# Side-chain changes in a nanobody against a four helix bundle protein

The target was a four helix bundle protein from Candidatus Saccharibacteria bacterium.

Target sequence: MANQRSLQIQEEMIQLSVDVITLCQKLSLPSSVVSQVTRSVTSIGANFTEAQDASSKRDFINKVFIAKKEASETKYWLAIIAKLTNDAGEVAELSERTQKFVMMLQKIVNTSKDANRKSPIVNASEMANR

Starting nanobody, numbered sequentially along the chain: QVQLQESGGGLVQAGGSLRLSCAASGRTSDILEMGWYRQAPGKERELVATISDSGYTKYADSVRGRFTIARDNAKNTVYLQMNSLNPEDTAVYYCNAFLLSEETFRLEDYWGQGTQVTVSS

Predicted complex (target, then binder):
């Protein structure tokens, strides 16, 4: 069962997606740009949600890493949108919310990798015996 | 595991201020975010403020501009400065730590015991 803060984060990711899509509906943007940012922003929460149900540590890390990459891509598309419109303040707010997720998701990945690498001296000894 | 200890609650007059503290101990390196939640009688526990490992903050609308969350990473302690208190702020305040559990490999919440804040009119 997902904890209270994870459910709140999931809701924040859903709301980010809704706000980006709603902004795109307000603006006169090329359909390809709208399609790309919609795919990337909705993929953040989708992959985070799948990580909650991961079947292994490797699967969890992979899903979180994909969510981070989609958040980074979303920032790229938001930067393009900012240059195509006069609503730079609203786009900047969306980009900042996205960056908060990039940083959180990166921390999860780093913490997971550090746990995997806590025995370097033991590993050297074990390799010598192989 | 992580243990959380709150302090700083008490009785205060409307318009007054309090500063809550929460010290984290145990496996604190895995903490992604810390924060404060509150529960008034007959109501559900609600978010008040959070601060991430990277320093990003989030506030409930009802406290924005009046409360400030801050973190002292050297002491693994978060603070909630509560200004311009009103009777609607009366609640038990709980410290929260959000982290990745190495044992379960799941994102988990850890909670303190709570500290009572009472604002009299």

Every structure and effect described here came from computational prediction, and none was measured.

1. The first mutant had lysine in place of Thr50 in CDR2 and aspartate in place of Glu108 in CDR3. The old residues only grazed the target, at Arg5 and Asn3 respectively. Predicted affinity fell sharply relative to the starting design, and no reliable binding arrangement emerged. A lysine near the target's Arg5 might have been repelled, but the two changes were not tested separately.

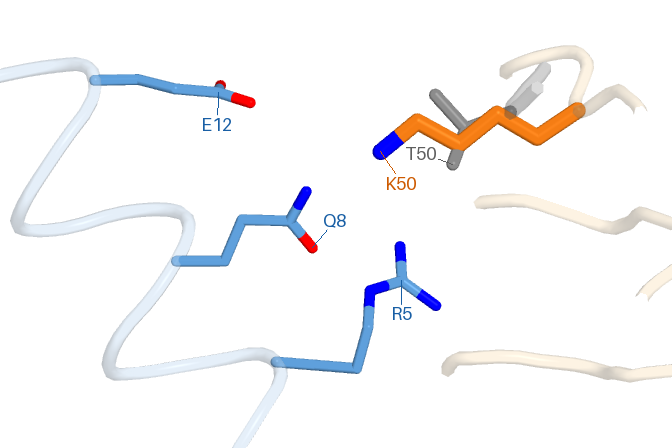
Lysine in place of Thr50 near target Arg5, Gln8 and Glu12, with the old side chain gray, the new one orange and target residues blue. Only one of the repeated predictions is pictured each time, with dashes for its possible hydrogen bonds; some don't hold up in repeat predictions, and the text doesn't count them.

2. Next came isoleucine in place of Leu107 in CDR3. The leucine lay against the target's Phe48 and Ile108, and its backbone hydrogen-bonded to Asn3. This mutant looked like a much worse binder than the starting design in the prediction, and could not be placed with confidence. Isoleucine is equally hydrophobic but branches closer to the backbone, so shape probably mattered here.

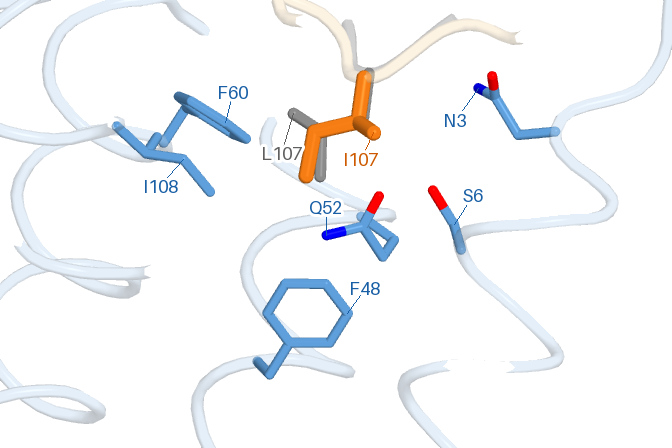
Isoleucine in place of Leu107, with target Asn3, Phe48 and Ile108.

3. One position earlier, tyrosine went in place of Arg106, which hydrogen-bonded to the backbone of target Ala54. The change was predicted to reduce affinity greatly. The mutant's position on the target was uncertain, though a stiff ring may have fitted poorly where a flexible arginine had reached the target's loop.

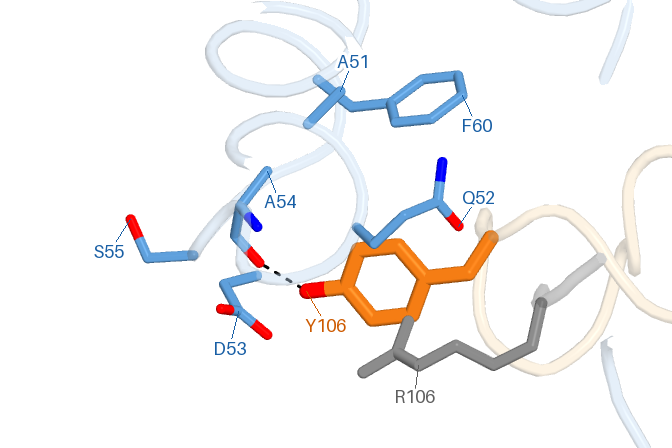
Tyrosine in place of Arg106, with target Ala54, Ser55 and Phe60.

4. This mutant combined asparagine in place of Tyr56 in CDR2 with phenylalanine in place of Leu107. The tyrosine rested on target Lys100 and Met103, and the leucine on Phe48 and Ile108. Computed affinity decreased, and the starting design remained the best design so far. No dependable complex was modelled. Losing one ring's packing or crowding in another could each have contributed.

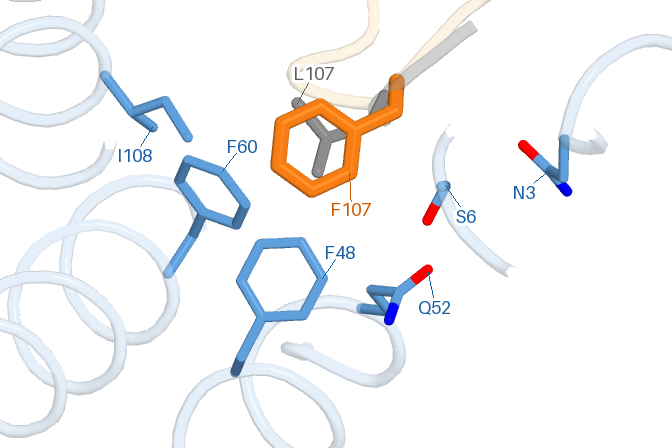
Phenylalanine in place of Leu107, with target Phe48, Gln52, Phe60 and Ile108.

5. Then came phenylalanine in place of Glu102, a CDR3 residue touching target Ala115. In the model it looked like neither a better nor a worse binder, and it was not kept. The ring reached target Thr111 as well as Ala115, but extra contact there apparently added little.

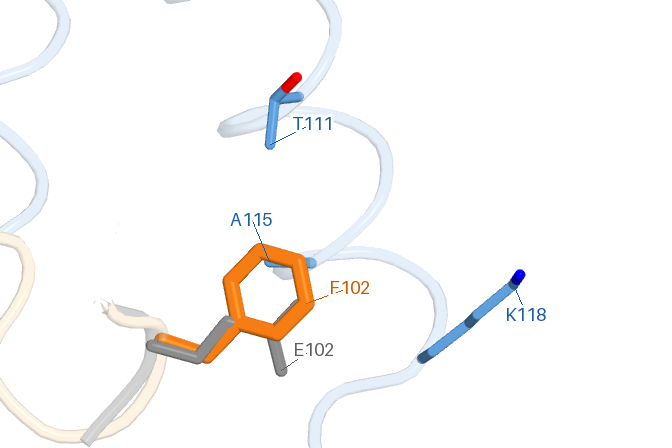
Phenylalanine in place of Glu102, with target Thr111, Ala115 and Lys118.

6. Here valine went in place of Ile31 in CDR1, and asparagine in place of Asp109 in CDR3. The isoleucine brushed target Lys107, while the aspartate touched Asn3 and Arg5 and hydrogen-bonded to the backbone of Gln4 and Arg5. The pair was predicted to reduce affinity. Valine still brushed the lysine, but asparagine kept only the Arg5 contact. The binder's Leu107 lost its backbone bond to target Asn3, although its Ser29 gained one to target Lys107. Exposed backbone NH groups at the start of a helix suit a negative charge, so losing the carboxylate was a plausible cause, though it was not isolated.

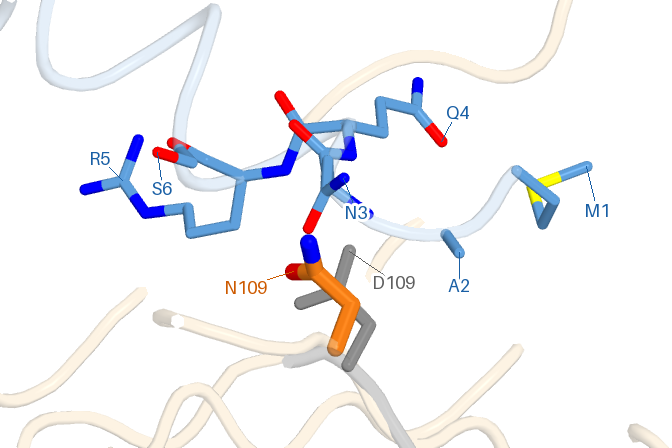
Asparagine in place of Asp109, with target Asn3, Gln4 and Arg5.

7. The next mutant had serine in place of Asp53 in CDR2, which lay against target Lys107 and formed a salt bridge with it. Predicted affinity dropped steeply from that of the best design so far, still the starting one. No convincing placement was found, and the likely reason was the loss of negative charge near that lysine.

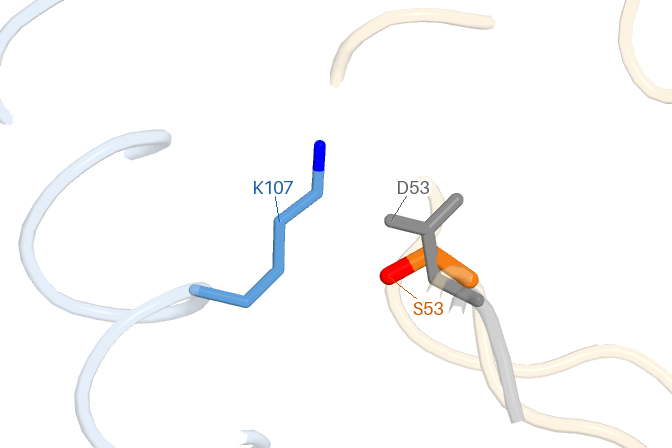
Serine in place of Asp53, with target Lys107.

8. Another CDR2 mutant had aspartate in place of Lys58, which formed a salt bridge with target Glu12. It looked like a better binder in the prediction and became the best design so far. The aspartate now sat close to Glu12, a like charge, so the contacts did not explain the gain.

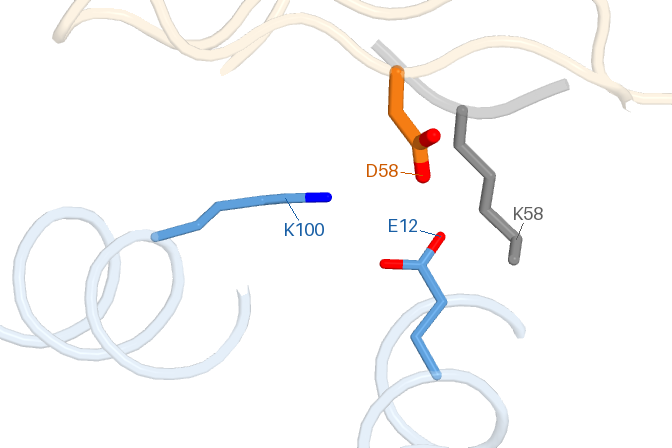
Aspartate in place of Lys58, with target Glu12 and Lys100.

9. On that background came threonine in place of Ser52 in CDR2 and tyrosine in place of Phe98 in CDR3. The serine had no consistent target contact, and the phenylalanine lay across target Arg5, Ser6 and Ile9. The changes were predicted to boost affinity, and both were carried forward. Threonine reached target Lys100, while tyrosine kept the ring's contacts and added a hydrogen bond to Ser6. Either small addition, a methyl or a hydroxyl, could have helped.

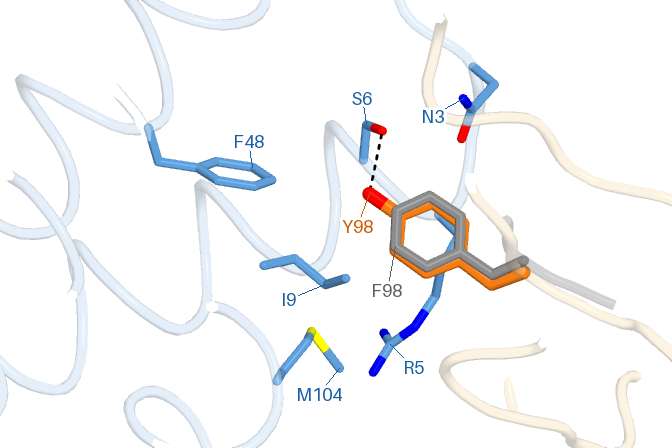
Tyrosine in place of Phe98, with target Arg5, Ser6 and Ile9.

10. Two CDR3 changes followed: valine in place of Leu100 and isoleucine in place of Phe105. The leucine touched target Phe60, Thr111 and Ser112, and the phenylalanine touched Lys57, Phe60, Ile61 and Ser112. Computed affinity increased over the best design so far, and both were kept. Valine settled on target Ile108 and Thr111, and isoleucine added Ala115 and Asn116 to the ring's former contacts. Backbone hydrogen bonds appeared from binder Ile31 to target Lys107 and from binder Glu103 to target Lys57, and binder Arg106 regained its bond to Ala54. Together, the smaller side chains may have let the loop sit closer.

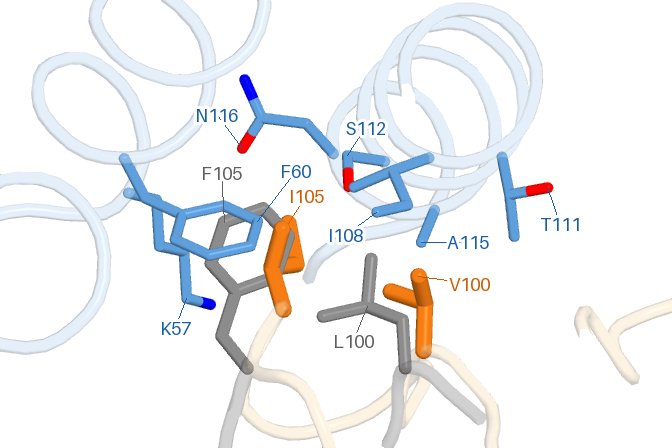
Isoleucine in place of Phe105 and valine in place of Leu100, with target Lys57, Phe60, Ile108, Thr111 and Ser112.

11. Next was glutamate in place of Asp109, which touched target Asn3 and Arg5 and bonded to the backbone of Gln4 and Arg5. The mutant was modelled as a better binder and became the best design so far. Glutamate preserved those interactions and also lay against Gln4. Its extra length probably helped it fit the start of the helix while keeping the charge.

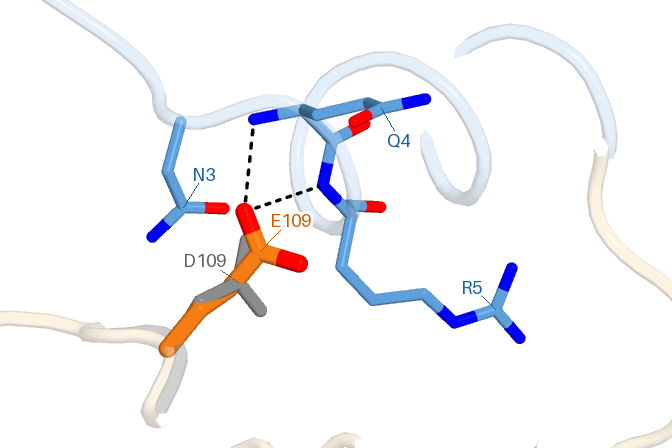
Glutamate in place of Asp109, with target Asn3, Gln4 and Arg5.

12. This mutant had threonine in place of Asp30 in CDR1, which touched target Thr111, and glutamate in place of Asp53, the salt-bridge partner of target Lys107. The pair was not expected to alter affinity appreciably, and neither change was retained. Threonine still touched Thr111, but glutamate only skimmed the lysine, and binder Ile31 lost its backbone bond there. Set beside the serine result, this suggested that a nearby negative charge mattered more than a close salt bridge.

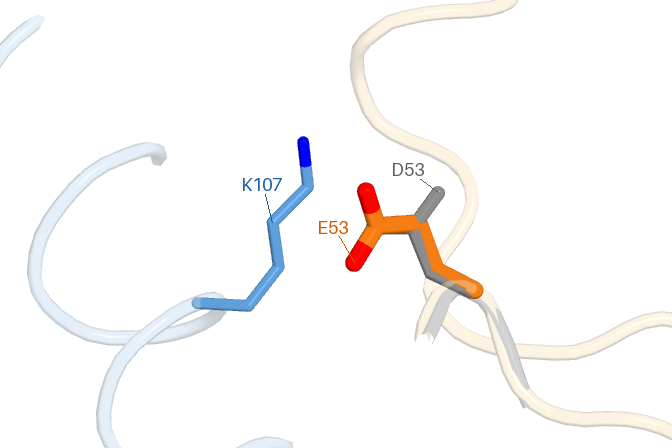
Glutamate in place of Asp53, with target Lys107.

13. Then came proline in place of Leu107, which by now lay against target Phe48, Phe60 and Ile108 and still bonded through its backbone to Asn3. Predicted affinity fell far below that of the best design so far, with no trustworthy complex. Proline lacks a backbone NH, constrains the loop and has less reach than leucine, any of which could have hurt.

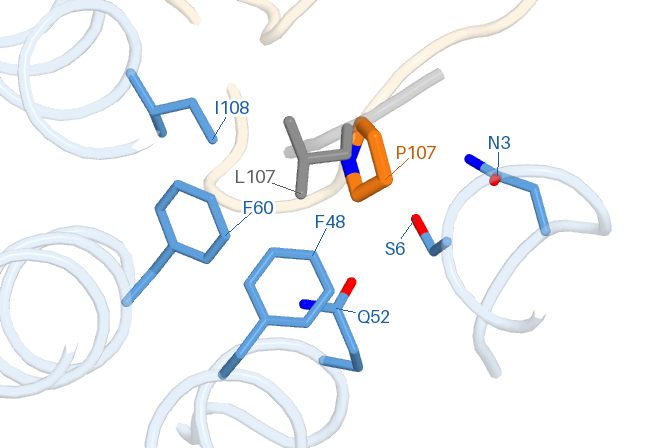
Proline in place of Leu107, laid onto the earlier design's pose, with target Asn3, Phe48, Phe60 and Ile108.

14. In CDR3, isoleucine went in place of Glu102, which touched target Ala115, and glutamine in place of Thr104, which grazed target Lys57. The computed binding looked neither better nor worse, so the best design so far stood. The new residues made the same contacts as the old, while binder Arg106 lost its hold on target Ala54 and Phe60. Both positions seemed tolerant, and the arginine's bond was apparently dispensable here.

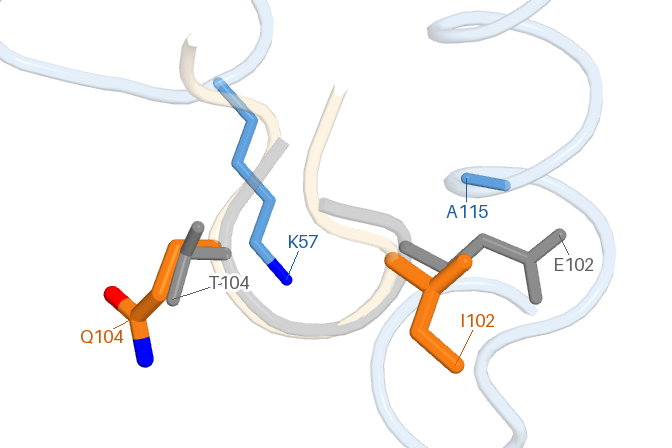
Isoleucine in place of Glu102 and glutamine in place of Thr104, with target Lys57 and Ala115.

15. Next came arginine in place of Tyr98, which covered target Arg5, Ser6 and Ile9 and hydrogen-bonded to Ser6. This was predicted to reduce affinity severely, and the binder could not be positioned reliably. Removing the ring and bringing a positive charge beside the target's Arg5 probably both counted against it.

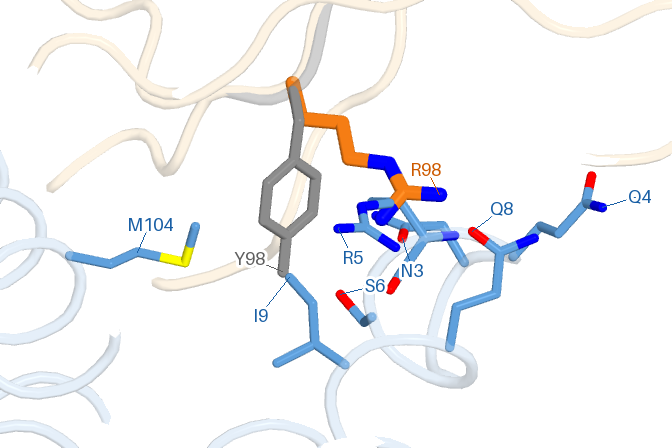
Arginine in place of Tyr98, laid onto the earlier design's pose, with target Arg5, Ser6 and Ile9.

16. This mutant paired asparagine in place of Asp30, which touched target Thr111, with phenylalanine in place of Leu107, which contacted Asn3, Phe48, Phe60 and Ile108. Predicted affinity decreased relative to the best design so far. Both new residues kept the old contacts, and the ring added target Gln52. However, binder Ile31 lost its bond to target Lys107, Val100 came off target Thr111, and Ile105 came off target Ile61. The larger ring may have displaced its neighbours, although it was never tested alone.

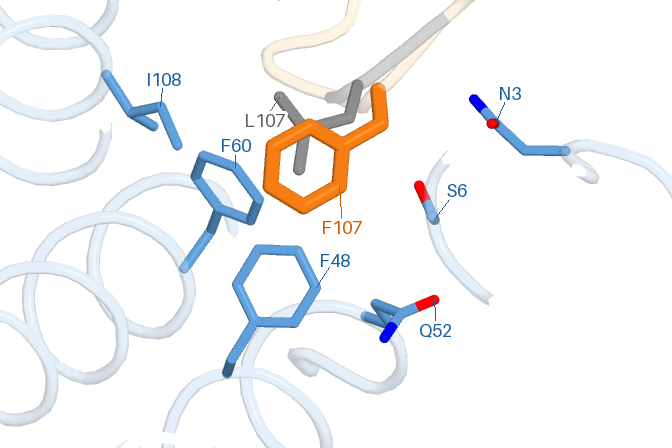
Phenylalanine in place of Leu107, with target Phe48, Gln52, Phe60 and Ile108.

The best design overall was mutant 11, which carried Thr52, Asp58, Tyr98, Val100, Ile105 and Glu109. It had a confidently modelled interface and was predicted to bind far better than the starting nanobody.

Final sequence: QVQLQESGGGLVQAGGSLRLSCAASGRTSDILEMGWYRQAPGKERELVATITDSGYTDYADSVRGRFTIARDNAKNTVYLQMNSLNPEDTAVYYCNAYLVSEETIRLEEYWGQGTQVTVSS

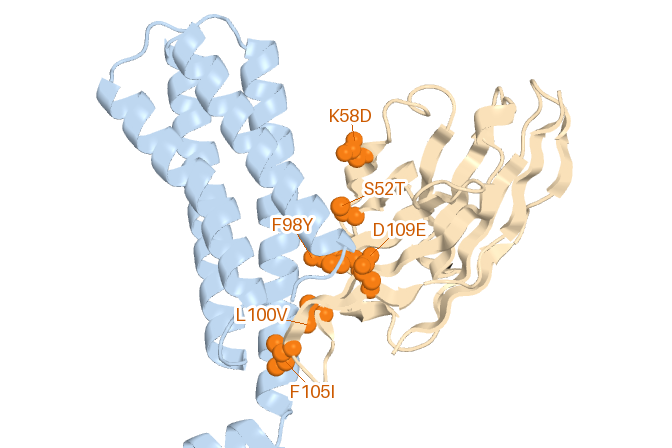
The whole final complex, with the target pale blue, the binder pale orange and side chains that differ from the start as orange spheres.

For this target, the predictions favored an interface carried largely by CDR3. They favored leucine at binder position 107, against target Phe48, Phe60 and Ile108, and compact hydrophobic residues as a pair at 100 and 105. Position 98 suited an aromatic ring over target Arg5, Ser6 and Ile9, with tyrosine also bonding to Ser6. Position 109 suited an acid, preferably glutamate, facing the backbone of target Gln4 and Arg5. In CDR2, they favored an acid at 53 near target Lys107 and, without a clear reason, aspartate over lysine at 58. Positions 102 and 104 appeared permissive.

The predictions argued against isoleucine or proline at binder position 107, tyrosine at 106, arginine at 98 and serine at 53. Lysine at 50, phenylalanine at 107 and asparagine at 56 or 109 also appeared unfavorable, but were seen only alongside other changes.